The binder covered a patch of β-strands and adjoining loops on an inhibitor I9 domain-containing protein from Agaricomycetes, a surface that mixed hydrophobic side chains with polar and acidic ones.

Target sequence: MSGKYIVVFKDHASQDQINDYVNQVTNNGGEVTQHYDTVLKGFAAEMPDHLLTSFQASDIIEYVEPDSIVTTQQ

Starting nanobody: DVQLVESGGGLVQPGGSLRLSCAASESILRLLIMAWYRQGPGEQRELVAVIGRLGTSNYADSVKGRFTISRDNAKNMVYLLMSNLRPEDTAVYYCNRLGRGPWGQGTQVTVSS

Residues are numbered sequentially along each chain, not by an antibody convention. All structures and outcomes here came from computation, and none was measured.

At the start, the nanobody's CDR1 loop lay against target Ile6, Tyr63, Glu65 and Ile69. CDR2 met target Val39, Leu40 and Glu65, while CDR3 met target Ile6, Gln34, Tyr36 and Asp67. Each round mutated the best nanobody so far, called the parent.

## Round 1: Position 98

Leucine 98 in CDR3 was changed to tryptophan. The leucine had rested on target Ile6 and Tyr36, with a backbone hydrogen bond to the latter. The model indicated that the mutation greatly weakened the interface. No reliable pose emerged, so crowding by the large indole ring was only a possible explanation.

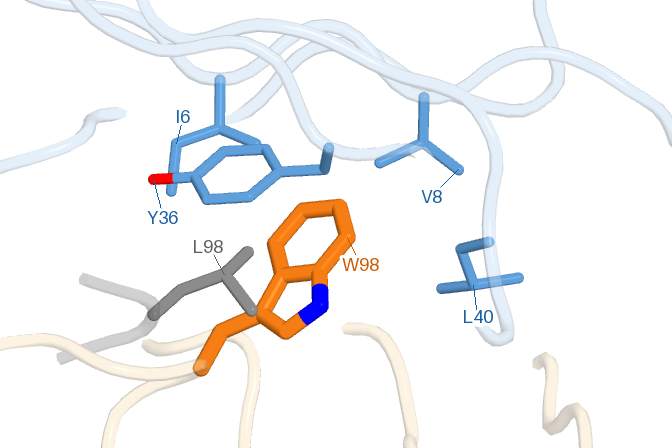
Leucine 98 (gray) to tryptophan (orange), with target Ile6, Val8, Tyr36 and Leu40 (blue). In every panel, a dashed line is a polar contact in that particular model; the text follows the consensus of the predictions, so the two can differ.

## Round 2: Position 100

Arginine 100 to lysine replaced a CDR3 residue that touched target Ile6 and formed a salt bridge with Asp67. Following this mutation, the binder was predicted to bind more weakly. It could not be placed with confidence. Since the charge was preserved, arginine's reach or flat guanidinium group may have mattered.

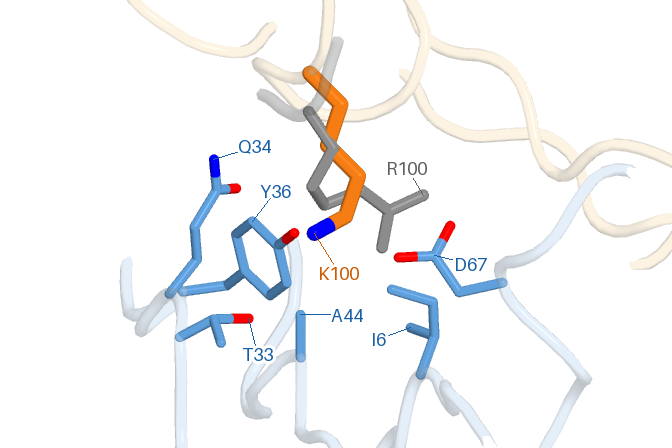
Arginine 100 to lysine, with target Ile6, Gln34, Tyr36 and Asp67.

## Round 3: Positions 52, 58 and 99

Glycine 52 to serine and asparagine 58 to lysine, in CDR2, accompanied glycine 99 to threonine in CDR3. Gly52 had grazed target Glu65, Asn58 had touched target Val39, and Gly99 had made a backbone hydrogen bond to target Gln34. Owing to these mutations, the modelled complex strengthened, and the variant became the parent.

Ser52 met target Tyr63, while Lys58 touched target Leu40 and formed salt bridges with Asp11 and Glu62. Thr99 kept the backbone bond, lay against target Ile6 and Asp67, and hydrogen-bonded to Asp67. Binder Arg97 lost its bonds to target Asp67, and binder Leu98 its backbone bond to target Tyr36. The added packing and charge pairing probably outweighed these losses, but no single mutation could be credited.

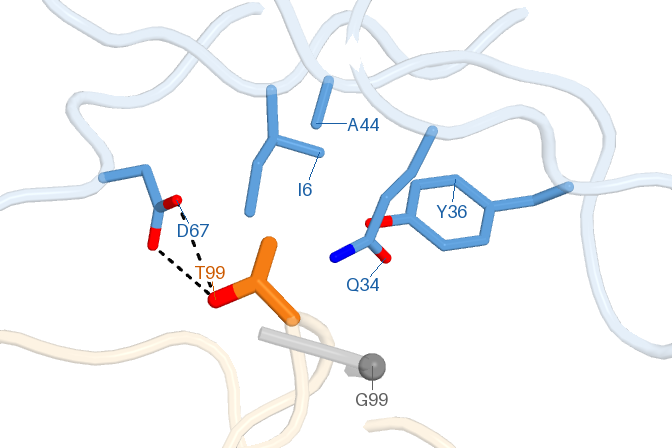
Glycine 99 to threonine, with target Ile6, Gln34, Tyr36 and Asp67.

## Round 4: Position 33

Isoleucine 33 in CDR1, which contacted target Ile6, Tyr63 and Glu65, was changed to methionine. Given this mutation, the binder was predicted to bind better, and it became the parent. Methionine kept those contacts and added target Val8, suggesting that a longer, flexible chain filled the hydrophobic patch more fully. Binder Arg53 also gained a salt bridge with target Glu65, though binder Val50 left target Leu40.

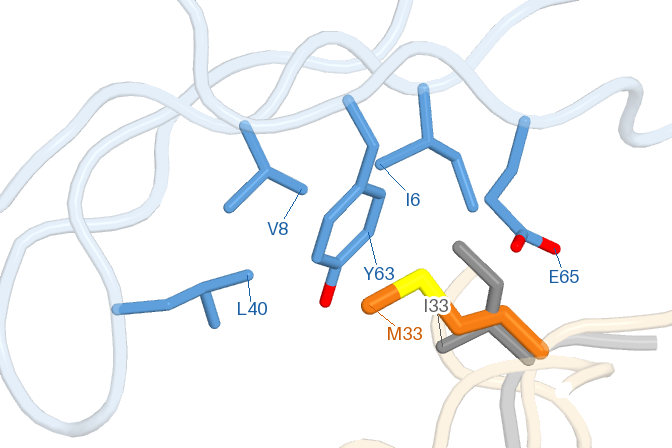
Isoleucine 33 to methionine, with target Ile6, Val8, Tyr63 and Glu65.

## Round 5: Position 98

Leucine 98, now resting on target Ile6, Tyr36 and Leu40, was changed to phenylalanine. The variant was expected to bind far less tightly than the parent. The ring touched the same residues, but binder Val50 moved from target Val39 to Leu40, and binder Thr99 lost its backbone bond to target Gln34. As with tryptophan, aromatic bulk apparently fitted poorly here.

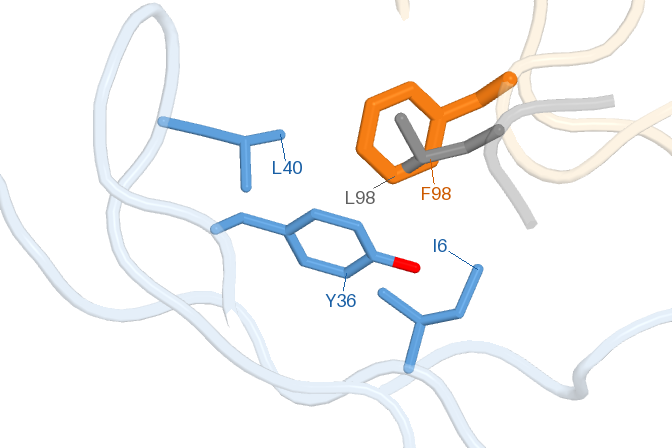
Leucine 98 to phenylalanine, with target Ile6, Tyr36 and Leu40.

## Round 6: Position 99

Threonine 99 to lysine replaced a residue that lay against target Ile6 and Asp67 and hydrogen-bonded to Gln34 and Asp67. Following the mutation, the complex showed impaired predicted binding. Lysine touched only target Gln34. Binder Arg97 regained its salt bridge with target Asp67, among other shifts, but this seemingly could not replace threonine's close fit.

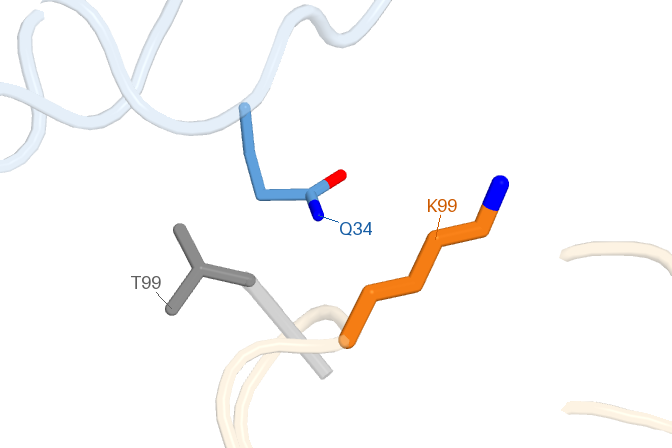
Threonine 99 to lysine, with target Gln34 and the parent laid onto the new pose.

## Round 7: Position 32

Leucine 32 in CDR1, which touched target Asp67, was changed to phenylalanine. According to the model, this strengthened the interface, and the variant became the parent. The ring extended across target Asp67, Ser68 and Ile69, so its broad face probably covered this loop better than leucine could.

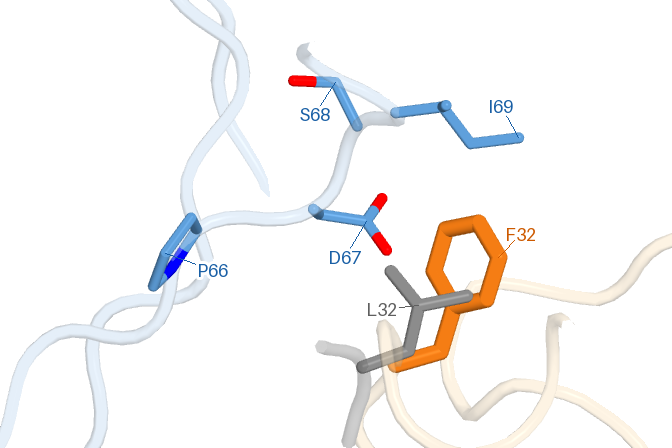
Leucine 32 to phenylalanine, with target Pro66, Asp67, Ser68 and Ile69.

## Round 8: Position 33

Methionine 33, in contact with target Ile6, Val8, Tyr63 and Glu65, was changed to leucine. Afterward, the binder was predicted to bind more weakly. Like isoleucine, leucine fell short of target Val8, suggesting that reach mattered as well as hydrophobicity. Binder Thr56 also lost contact with target Tyr63.

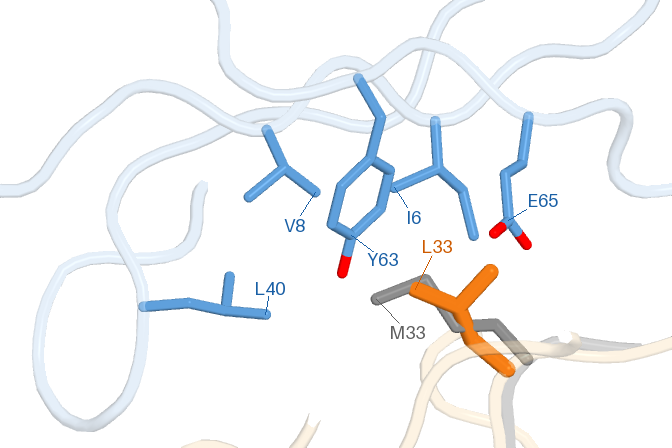
Methionine 33 to leucine, with target Ile6, Val8, Tyr63 and Glu65.

## Round 9: Positions 98, 99 and 100

This round combined leucine 98 to tryptophan, threonine 99 to methionine and arginine 100 to lysine. Leu98 had touched target Ile6, Tyr36 and Leu40, Thr99 had engaged target Ile6, Gln34 and Asp67, and Arg100 had hydrogen-bonded to target Gln34. Owing to these mutations, the modelled complex weakened sharply.

Trp98 kept leucine's partners and hydrogen-bonded to target Tyr36, and Lys100 formed a salt bridge with target Asp67, but Met99 touched only target Tyr36. Bulk at 98 and the loss of threonine's bonds were plausible causes, though they could not be separated.

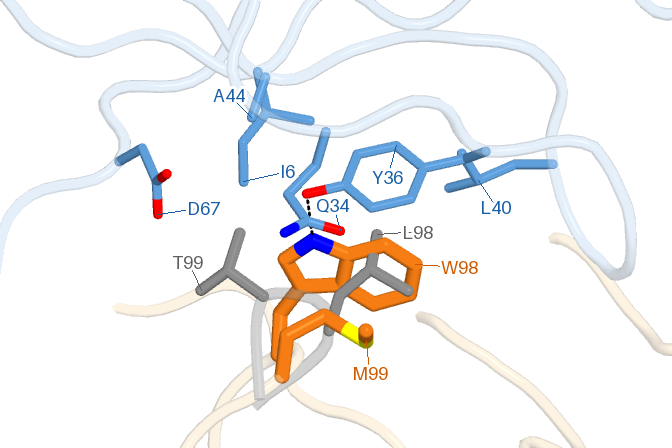
Leucine 98 to tryptophan and threonine 99 to methionine, with target Ile6, Gln34, Tyr36, Leu40 and Asp67.

## Round 10: Position 52

Serine 52, which sat against target Tyr63, was changed to histidine. Given this mutation, the binder was expected to bind worse. Histidine kept that contact and hydrogen-bonded to target Glu65, but binder Arg53 lost its backbone bond to Glu65 and its contact with target Pro66. Binder Thr56 also left target Tyr63. The ring probably made its own bond at its neighbors' expense.

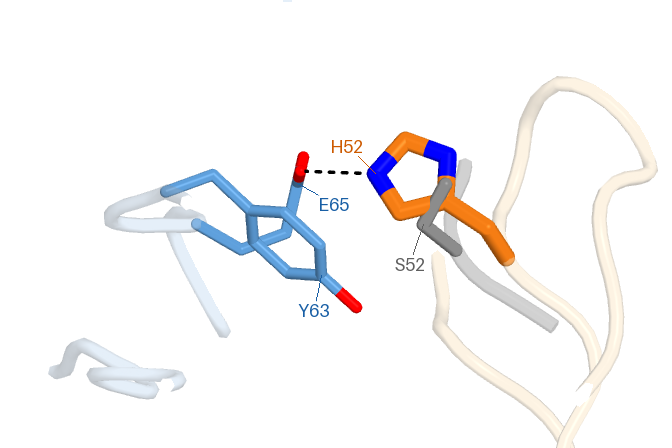
Serine 52 to histidine, with target Tyr63 and Glu65.

## Round 11: Positions 31, 50 and 52

Leucine 31 to valine in CDR1 accompanied valine 50 to aspartate and serine 52 to threonine in CDR2. The old residues had touched target Ile69, Val39 and Tyr63, respectively. The variant was predicted to bind far less tightly than the parent, and it yielded no trustworthy pose. Placing a charge against hydrophobic target Val39 may have been costly, but that effect was not isolated.

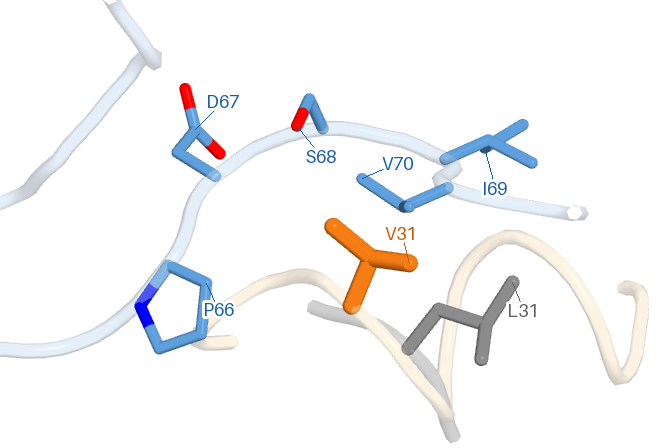
Leucine 31 to valine, laid onto the parent's pose, with target Asp67, Ser68, Ile69 and Val70.

## Round 12: Position 33

Methionine 33 to glutamate replaced the side chain spanning target Ile6, Val8, Tyr63 and Glu65. Following the mutation, computed binding was impaired. Glutamate touched and hydrogen-bonded to target Tyr63, but left Ile6 and Val8 and sat near the likewise negative Glu65. Salt bridges from binder Arg53 to target Glu65 and binder Lys58 to target Asp11 disappeared. Repulsion and lost hydrophobic contact probably both contributed.

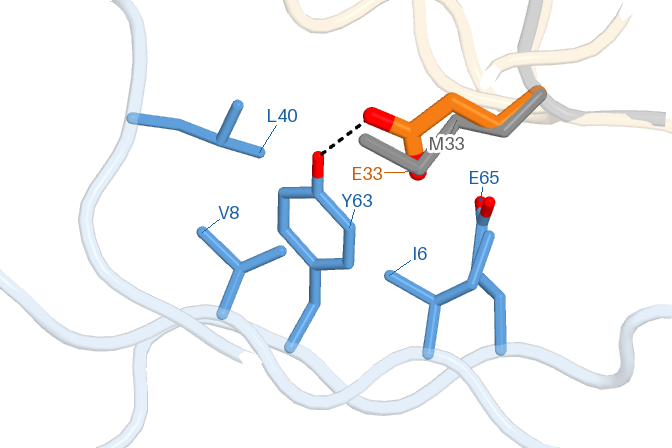
Methionine 33 to glutamate, with target Ile6, Val8, Tyr63 and Glu65.

## Round 13: Positions 32, 33 and 59

The mutations were phenylalanine 32 to tyrosine, methionine 33 to tryptophan and, in CDR2, tyrosine 59 to methionine. Phe32 had covered target Asp67 through Ile69, Met33 had met target Ile6, Val8, Tyr63 and Glu65, and Tyr59 had only brushed target Val39. The model indicated a much weaker interface.

The binder shifted, bringing Tyr32 to target Glu65 and Trp33 to target Val8, Glu62 and Tyr63, while Met59 stayed peripheral. Binder Arg53 lost its backbone bond to target Glu65. The larger CDR1 residues may have forced the move, although their separate roles were unresolved.

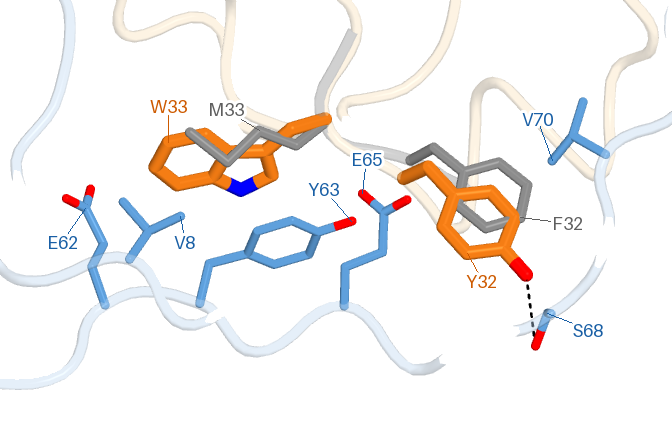
Methionine 33 to tryptophan and phenylalanine 32 to tyrosine, with target Val8, Glu62, Tyr63 and Glu65 and the parent laid onto the new pose.

## Round 14: Position 58

Lysine 58, which paired with target Asp11 and Glu62 and touched Leu40, was changed to glutamate. Following this mutation, the binder was predicted to bind far more weakly. No dependable pose was found, but the charge reversal probably turned attraction to those acidic residues into repulsion.

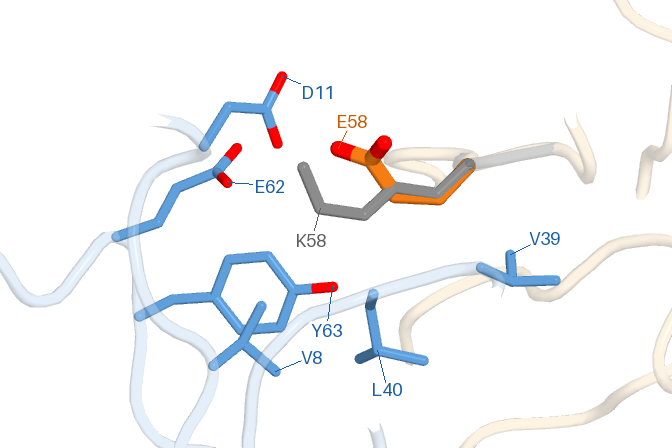
Lysine 58 to glutamate, laid onto the parent's pose, with target Asp11, Leu40 and Glu62.

## Round 15: Position 99

Threonine 99, which engaged target Ile6, Gln34 and Asp67, was changed to arginine. Owing to this mutation, the modelled complex weakened. Arginine only grazed target Gln34, and binder Arg100 lost its hydrogen bond there, although binder Arg97 recovered its bonds to target Asp67. As with lysine, a long cationic chain seemed unable to occupy threonine's compact site.

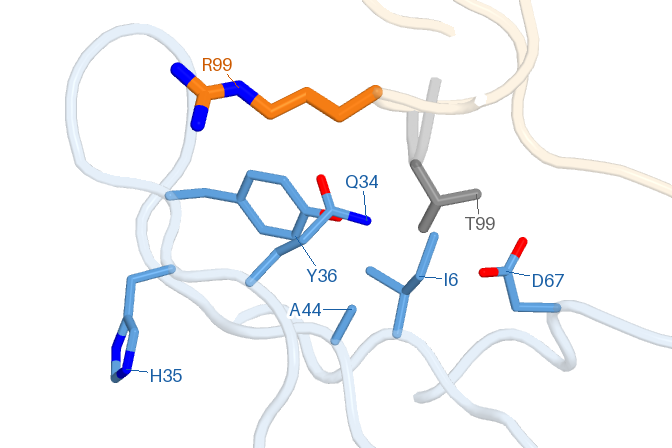
Threonine 99 to arginine, with target Ile6, Gln34, Tyr36 and Asp67.

## Round 16: Position 53

Arginine 53 in CDR2 was changed to histidine. It had lain against target Glu65 and Pro66, holding Glu65 by a salt bridge and a backbone hydrogen bond. Given histidine, the binder was expected to bind worse. His53 kept the backbone bond and added another hydrogen bond to target Glu65, but lost the salt bridge and the Pro66 contact. Binder Lys58 also lost its bridge to target Asp11. A shorter, mostly neutral side chain apparently suited this acidic site less well.

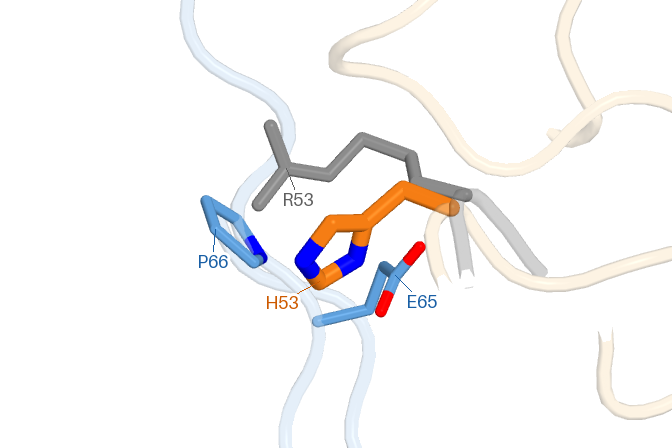
Arginine 53 to histidine, with target Glu65 and Pro66.

## Round 17: Position 56

Threonine 56 in CDR2, which touched target Tyr63, was changed to tryptophan. The variant was predicted to bind less tightly than the parent. Tryptophan reached target Val8 as well as Tyr63. Binder Met33 gained a backbone bond to target Glu65 but left Tyr63, and binder Arg53 lost its salt bridge and its contact with target Pro66. The indole probably displaced useful neighbors.

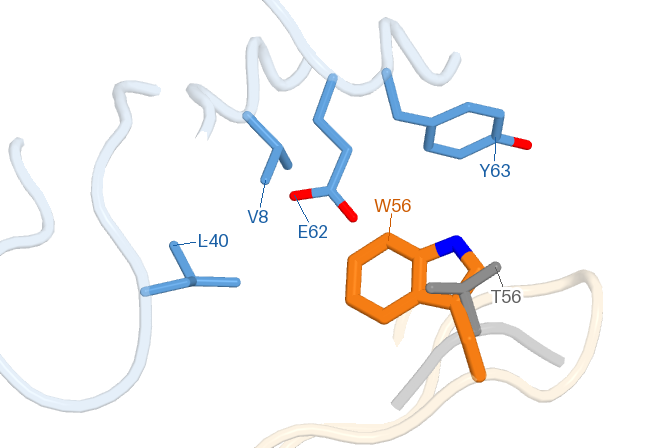
Threonine 56 to tryptophan, with target Val8, Leu40, Glu62 and Tyr63.

## The resulting design

The best design arose in round 7 and was predicted to bind far better than the start, with moderate confidence in its modelled interface. It carried leucine 32 to phenylalanine, isoleucine 33 to methionine, glycine 52 to serine, asparagine 58 to lysine and glycine 99 to threonine.

Final sequence: DVQLVESGGGLVQPGGSLRLSCAASESILRLFMMAWYRQGPGEQRELVAVISRLGTSKYADSVKGRFTISRDNAKNMVYLLMSNLRPEDTAVYYCNRLTRGPWGQGTQVTVSS

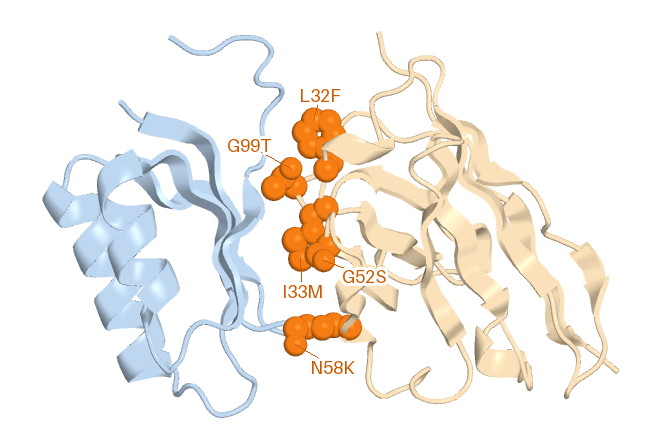
The final complex, with the target pale blue, the binder pale orange and side chains that differ from the start as orange spheres.

The predictions favored closely fitted hydrophobic residues on the binder: a long, flexible methionine at 33 reaching target Val8, leucine at 98 against target Ile6, Tyr36 and Leu40, and phenylalanine at 32 across target Asp67 through Ile69. They also favored positive charges, with Lys58 facing target Asp11 and Glu62 and Arg53 facing target Glu65. Small polar residues suited the other key sites, Thr99 by target Gln34 and Asp67 and Ser52 by target Tyr63.

The predictions disfavored acidic residues at binder positions 33 and 58, aromatics at 98, long cationic chains at 99, lysine for arginine at 100, and bulky rings at 52 and 56. On this surface, a new contact tended to help when it left the binder's neighboring hydrogen bonds and salt bridges in place.